Designing a minibinder against a four helix bundle protein

The target was a four helix bundle protein from Bacteroidota.

Target sequence: MIERPHTQMPVWQKTMQLIHLIYTVSATFPESEKEGLGRKIKNRLTDIPVSIASALGSGIQPGSSAHLRHALEAITEVETLLYVATRVSILRPNEFEQFQDELVAIQQELMSLISRVDKKKR

Starting binder sequence: MLSPNKRAVLRDRIEFLAEQQGMTTEEFARKYFGEEPVDLSDLPPETRRKVEVLRRDYRGEWRRILA

A model of the two together, with the target as the first chain:
Amino acid sequence: MIERPHTQMPVWQKTMQLIHLIYTVSATFPESEKEGLGRKIKNRLTDIPVSIASALGSGIQPGSSAHLRHALEAITEVETLLYVATRVSILRPNEFEQFQDELVAIQQELMSLISRVDKKKR
Amino acid sequence: MLSPNKRAVLRDRIEFLAEQQGMTTEEFARKYFGEEPVDLSDLPPETRRKVEVLRRDYRGEWRRILA
Repeated sequence: MIERPHTQMPVWQKTMQLIHLIYTVSATFPESEKEGLGRKIKNRLTDIPVSIASALGSGIQPGSSAHLRHALEAITEVETLLYVATRVSILRPNEFEQFQDELVAIQQELMSLISRVDKKKR
Repeated sequence: MLSPNKRAVLRDRIEFLAEQQGMTTEEFARKYFGEEPVDLSDLPPETRRKVEVLRRDYRGEWRRILA
């Protein structure tokens, strides 16, 4: 496996681990919801690592901060979709809390990165 | 390998599937998440696929999932 700068970062690894877990859980959703909430969750979820890769895959560049902020937007959307899944009893409250904790941790790491990127300005 | 948080989520999923099959969580886990060859042929095809997905993250420690 080729190692890239962003794939060695803790925020990337944490994101990929969460994606794996949410994909596993969403595969157990009722069939009627796999093309509904399940599909929406997975679509937004994959935007997170794509945005991180766009921001950091070639090193910090002009525009890296904007890509990291897009990842934050995707996190908020995923959390909201998971909230909906919980309210309609597809996801249990304990599962939502575990996912929310991980999303918050990723969000905090991204906000720290944005702050450092903005301060460096070259 | 499984963190406490990931184990709790997988346990909730196993409970969810067990309820759909009219089984206790312990019965379901012992029968379909044990070590050694596991026979999934008596599960509906959709449930079988879901169990197969969950087993990939379960490392043969079904007793810890029930804890």

Every structure and binding outcome here came from computation rather than measurement.

1. The first step was Arg13Val, in the binder's first helix. Arg13 touched the target's Val25 and Thr28, hydrogen-bonded to Thr28 and the Ile90 backbone, and formed a salt bridge with Glu95. The variant showed reduced predicted binding, so the starting design remained the current lead. No reliable bound structure emerged, but valine probably lacked the reach and charge to stand in for arginine.

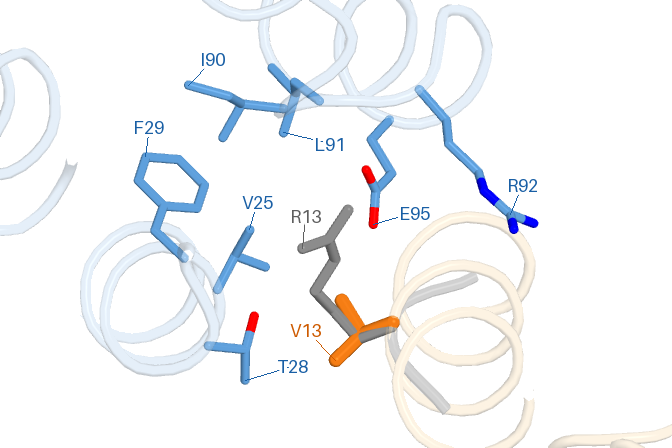
Arg13Val laid onto the earlier design's pose, with the old side chain gray, the new one orange, and target residues including Thr28, Ile90 and Glu95 blue. Each close-up shows one of several predicted models, with close polar atoms joined by dashes; the discussion ignores those that don't recur across predictions.

2. Val9Tyr changed a first-helix residue nestled among the target's Leu21, Glu95, Gln98 and Phe99. Modelled binding trailed that of the current lead. The variant could not be placed with confidence; the likely trouble was a ring too large for the space valine filled.

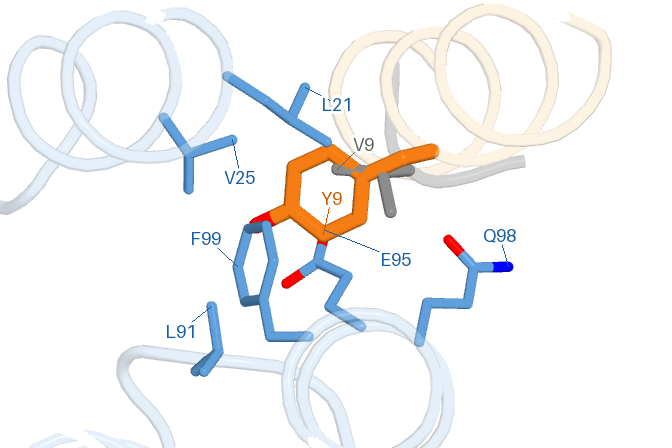
Val9Tyr with target residues Leu21, Glu95, Gln98 and Phe99.

3. Asp57Phe, in the binder's third helix, replaced a residue that hydrogen-bonded to the target's His20 and Thr24. Predicted association was disfavored relative to the current lead. The new contacts were uncertain, but phenylalanine's side chain cannot make those bonds, which may explain the loss.

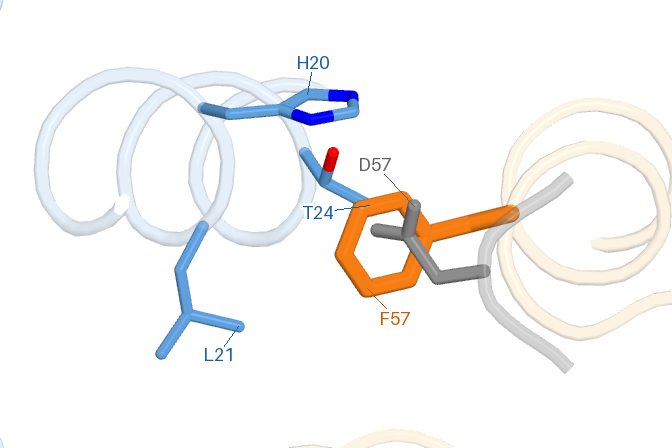
Asp57Phe with target residues His20, Leu21 and Thr24.

4. Leu10Ile reshaped a first-helix side chain that only grazed the target's Leu21 and Thr24. Predicted affinity stayed about the same, and leucine was retained. Ile10 rested against Leu21, while contacts elsewhere came and went. The two equally sized hydrophobic residues seemed interchangeable here.

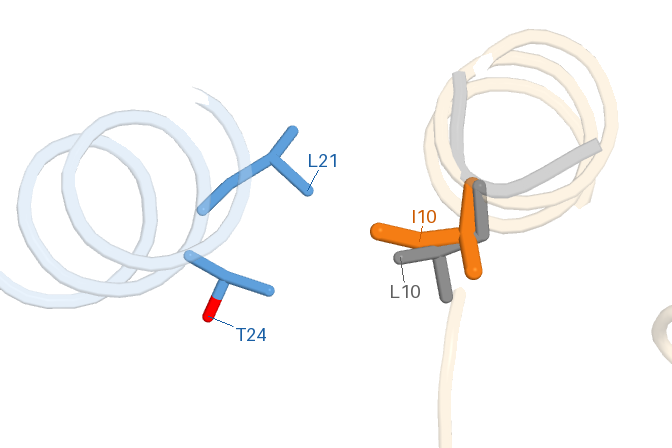
Leu10Ile with target residues Leu21 and Thr24.

5. Asp12Lys reversed a charge in the first helix. Asp12 hydrogen-bonded to the target's Asn94 and lay against Arg92 and the similarly charged Glu95. The variant showed reduced computed binding and was dropped. It had no dependable pose, though a long, positive side chain may have been a poor neighbor for Arg92.

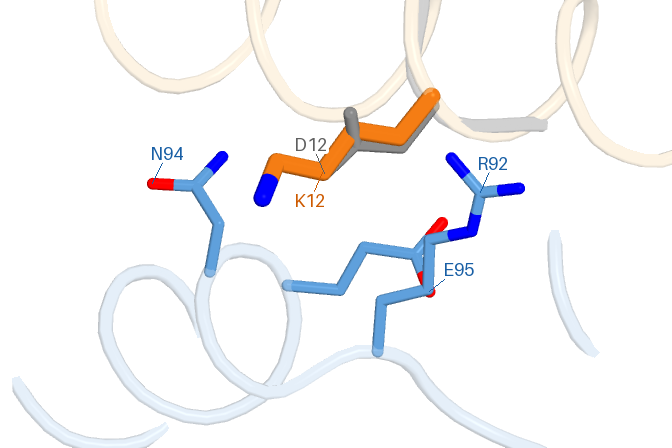
Asp12Lys laid onto the earlier design's pose, with target residues Arg92, Asn94 and Glu95.

6. Lys50Tyr replaced a third-helix lysine that leaned on the target's Thr28 and hydrogen-bonded to the Phe29 backbone. Predicted binding fell behind that of the current lead. How the variant would sit was unclear. A rigid ring was perhaps less able than a flexible lysine to reach the target's backbone.

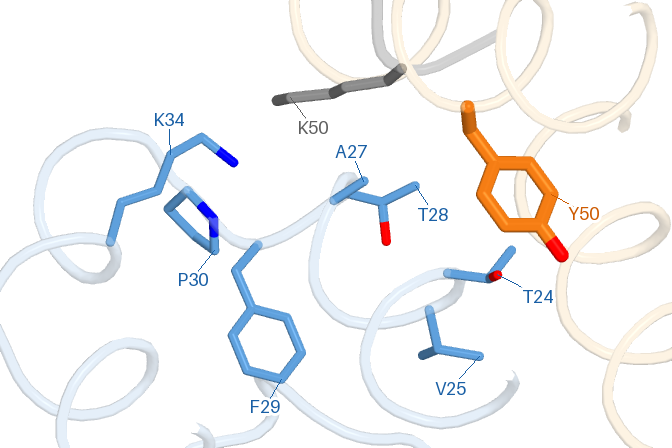
Lys50Tyr with target residues Ala27, Thr28, Phe29 and Pro30.

7. Phe16Gln exchanged a first-helix ring, which rested on the target's Pro30, for an amide. Predicted association was strongly favored over the current lead, and the replacement was carried forward. Gln16 lay against the target's Arg92 and hydrogen-bonded to Glu95, suggesting that this charged patch suited a polar partner. Farther away, the binder's Ser3 and Lys6 gained polar contacts with the target's Glu102, which may also have helped.

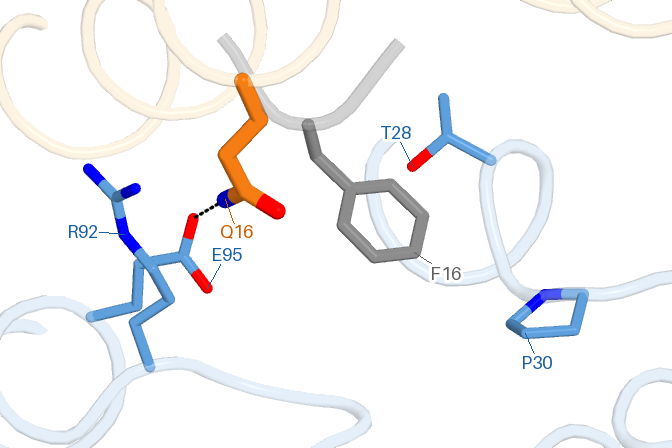
Phe16Gln with target residues Thr28, Pro30, Arg92 and Glu95.

8. Val9Trp changed the binder valine that now touched the target's Leu21, Gln98 and Phe99. Predicted affinity went down sharply, and valine stayed. No trustworthy arrangement of the complex emerged, but as with tyrosine, the site appeared too tight for a large aromatic group.

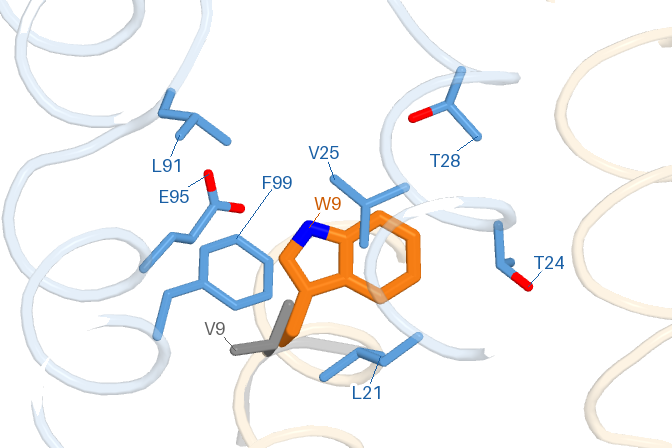
Val9Trp laid onto the earlier design's pose, with target residues Leu21, Val25, Glu95 and Phe99.

9. Asp57Asn removed a charge from the third helix. Asp57 touched and hydrogen-bonded to the target's Thr24, while its backbone bonded to His20. The variant showed essentially unchanged predicted binding and was not adopted. Asn57 made the same contacts, suggesting that hydrogen bonding mattered more here than charge.

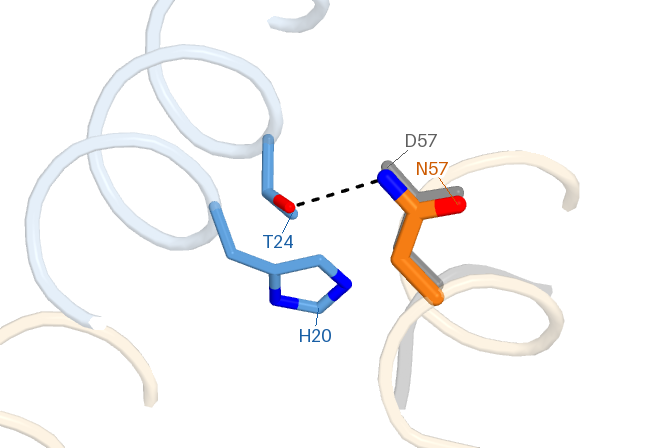
Asp57Asn with target residues His20 and Thr24.

10. Asn5Ser shortened a first-helix residue lying against the target's Gln98 and Glu102. Computed binding trailed that of the current lead by a wide margin. Ser5 still touched Gln98 and gained a hydrogen bond to Glu102, but the binder's Ser3 lost its own bond to Glu102, Ala8 left Gln98, and Asp57 lost its backbone bond to His20. Asparagine may have helped seat the wider interface.

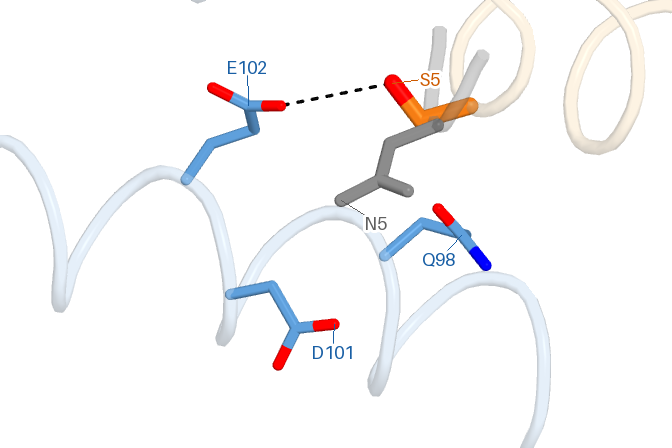
Asn5Ser with target residues Gln98, Asp101 and Glu102.

11. Lys6Thr replaced a first-helix lysine that touched the target's Gln17 and Leu21 and formed a salt bridge with Glu102. Modelled association was favored over the current lead, so Thr6 joined Gln16. Threonine kept only the Leu21 contact. The binder's Asn5 gained a hydrogen bond to the target's Gln98 and Val9 regained contact with Glu95, while Asp12 and Gln16 lost hydrogen bonds. This mixed exchange did not clearly explain the gain.

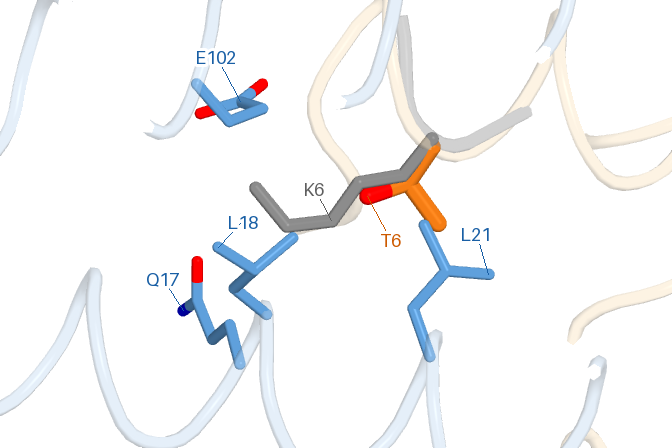
Lys6Thr with target residues Gln17, Leu18, Leu21 and Glu102.

12. Val9Tyr was tried on the updated binder, where Val9 sat among the target's Leu21, Glu95, Gln98 and Phe99. Predicted affinity dropped steeply, and the current lead held. Again the variant had no convincing placement, so the intervening replacements had apparently made no room for a ring.

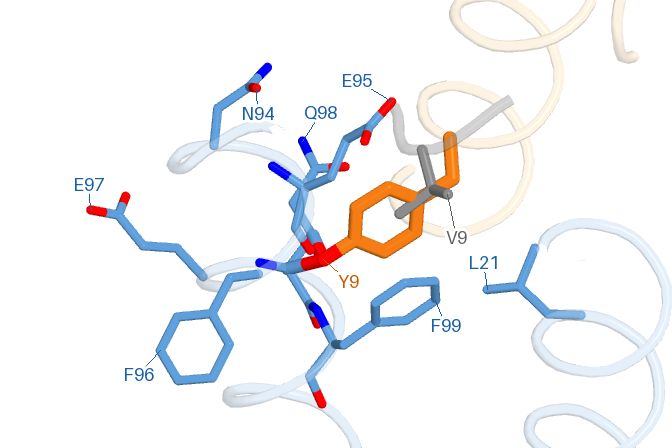
Val9Tyr with target residues Leu21, Asn94, Glu95, Gln98 and Phe99.

13. Asp12Tyr replaced a binder aspartate that now formed a salt bridge with the target's Arg92 while still pressing against the negative Glu95. The variant showed about the same predicted binding and was set aside. Tyr12 lay against the target's Asn94 and Glu95. Relief from charge repulsion may have been offset by the lost salt bridge.

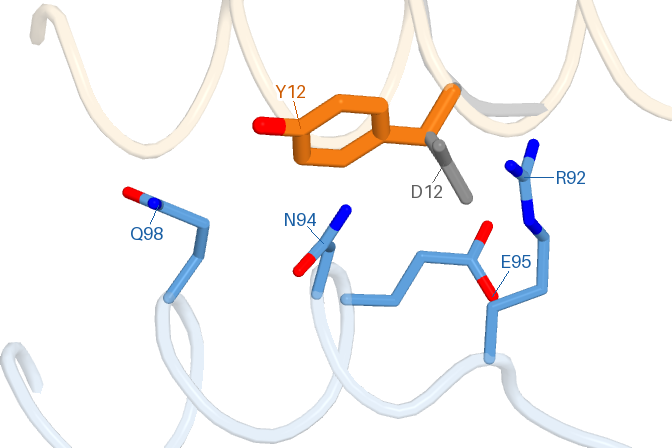
Asp12Tyr with target residues Arg92, Asn94, Glu95 and Gln98.

14. Asp12Ser changed that same aspartate between the target's Arg92 and Glu95. Predicted binding surpassed that of the current lead, and Ser12 was kept alongside Thr6 and Gln16. Serine touched Glu95, hydrogen-bonded to it and to Asn94, and bonded to Arg92 through its own backbone. Since neither lysine nor tyrosine had helped, the benefit probably required a small hydrogen-bonding side chain, beyond simply losing the negative charge.

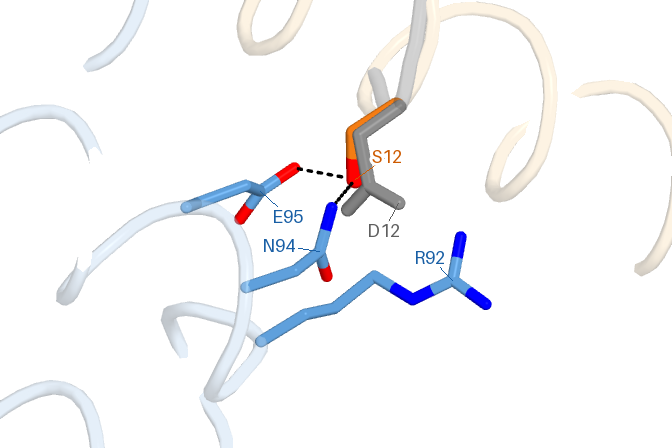
Asp12Ser with target residues Arg92, Asn94 and Glu95.

15. Leu10Ala trimmed a binder leucine that by now rested on the target's Leu21. Computed association was heavily disfavored relative to the current lead. Ala10 made no lasting contact with the target, and on the third helix Asp57 shifted its contacts while Tyr58 lost a hydrogen bond to the target's His20. With isoleucine tolerated earlier, hydrophobic bulk seemed to be the requirement, perhaps also to brace the third helix.

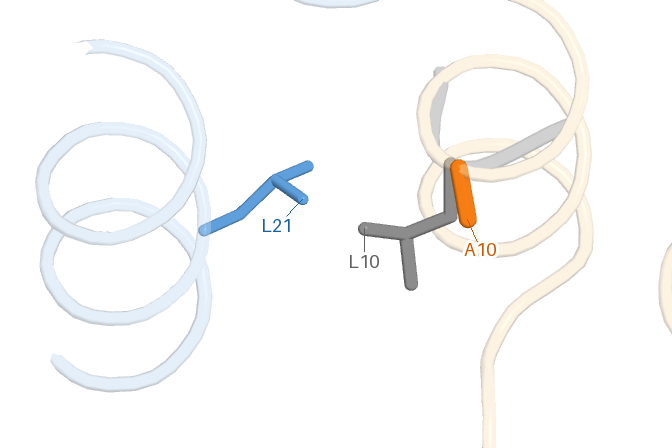
Leu10Ala with target residue Leu21.

16. Asp57Asn was repeated on the binder carrying Thr6, Ser12 and Gln16, where Asp57 still bonded to the target's Thr24 and, through its own backbone, His20. Predicted affinity stayed about level, and aspartate remained. Asn57 reproduced those contacts, again implying that a neutral group of similar shape could do the job.

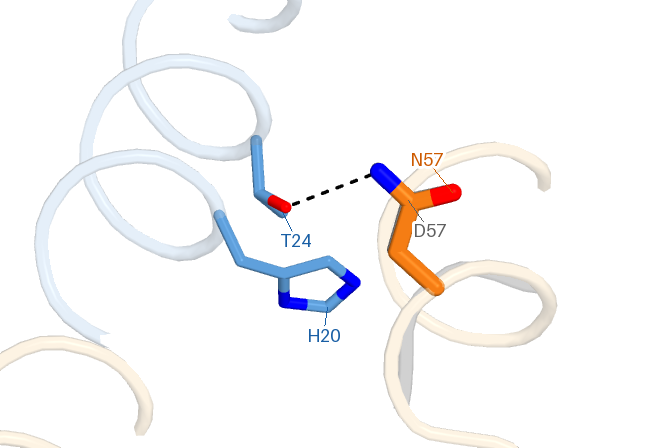
Asp57Asn beside target residues His20 and Thr24.

17. Val53Ala shrank a third-helix residue that sat against the target's Ala27. The variant showed reduced modelled binding and was not kept. Ala53 only brushed Ala27, and the binder's Tyr58 lost its bond to the target's His20. New hydrogen bonds elsewhere apparently could not make up for the looser fit.

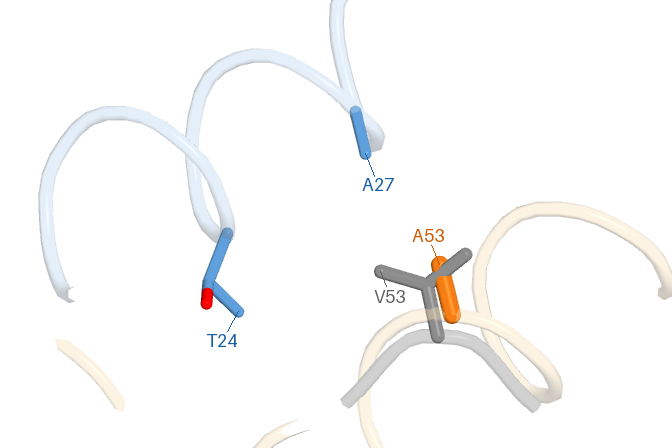
Val53Ala with target residues Thr24 and Ala27.

18. Met1Glu altered the loop at the binder's N-terminus, where methionine made only glancing contact with the target's Gln17. Predicted binding resembled that of the current lead, which stayed in place. Glu1 scarcely reached Gln17 either, so the position was probably too peripheral to matter much.

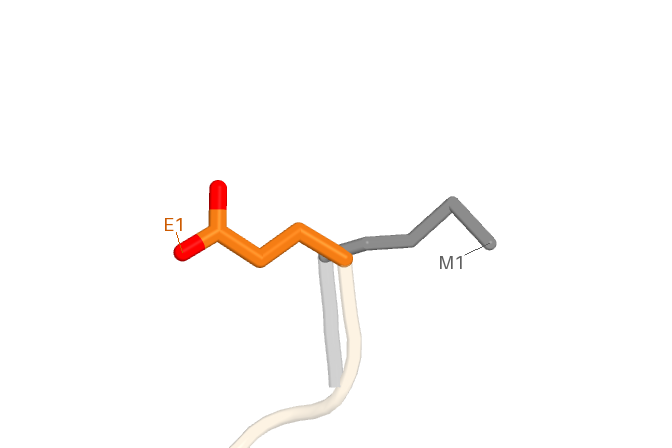
Met1Glu, with no target residue close enough to be drawn.

19. Tyr58Trp enlarged a third-helix ring that lay across the target's His20, Leu21 and Thr24 and hydrogen-bonded to His20 and the Leu21 backbone. Predicted association was disfavored relative to the current lead. Trp58 covered the same residues but traded those bonds for one to Thr24. Tyrosine's hydroxyl likely matched this surface better than tryptophan's ring nitrogen.

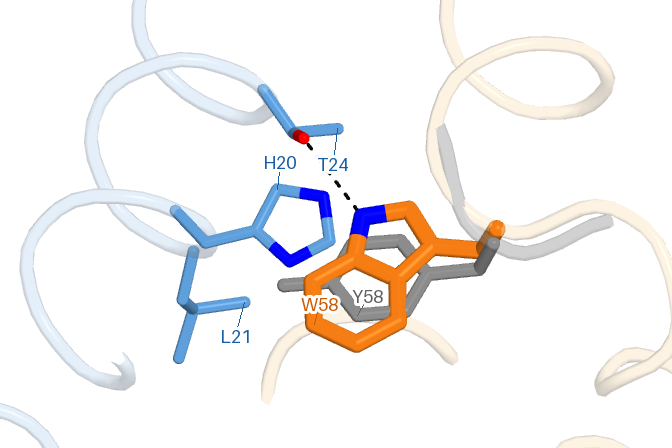
Tyr58Trp with target residues His20, Leu21 and Thr24.

The best design overall came from step 14 and combined Lys6Thr, Asp12Ser and Phe16Gln. Its interface was modelled with confidence, and its predicted binding was far better than that of the starting design.

Final binder sequence: MLSPNTRAVLRSRIEQLAEQQGMTTEEFARKYFGEEPVDLSDLPPETRRKVEVLRRDYRGEWRRILA

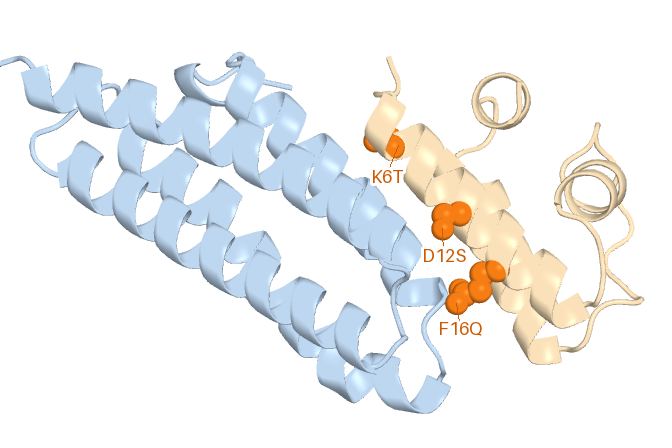
The whole final complex, with the target pale blue, the binder pale orange, and the side chains from Lys6Thr, Asp12Ser and Phe16Gln as orange spheres.

Against this target, the predictions favored a closely fitted hydrophobic center bordered by hydrogen bonds. Around the target's Leu21, that meant a compact valine at binder position 9, leucine or isoleucine at 10, and threonine over lysine at 6. Facing the target's Arg92, Asn94 and Glu95, they favored neutral polar residues, serine at 12 and glutamine at 16, together with the long, charged Arg13. Asparagine was preferred to serine at position 5, beside the target's Gln98 and Glu102.

On the binder's third helix, the predictions favored Lys50 reaching the target's backbone near Thr28, Val53 against Ala27, and Tyr58 with either aspartate or asparagine at 57 to engage His20 and Thr24. They argued against large rings at binder positions 9, 50 and 57, tryptophan at 58, lysine at 12, and shortening the side chains at 5, 10, 13 or 53.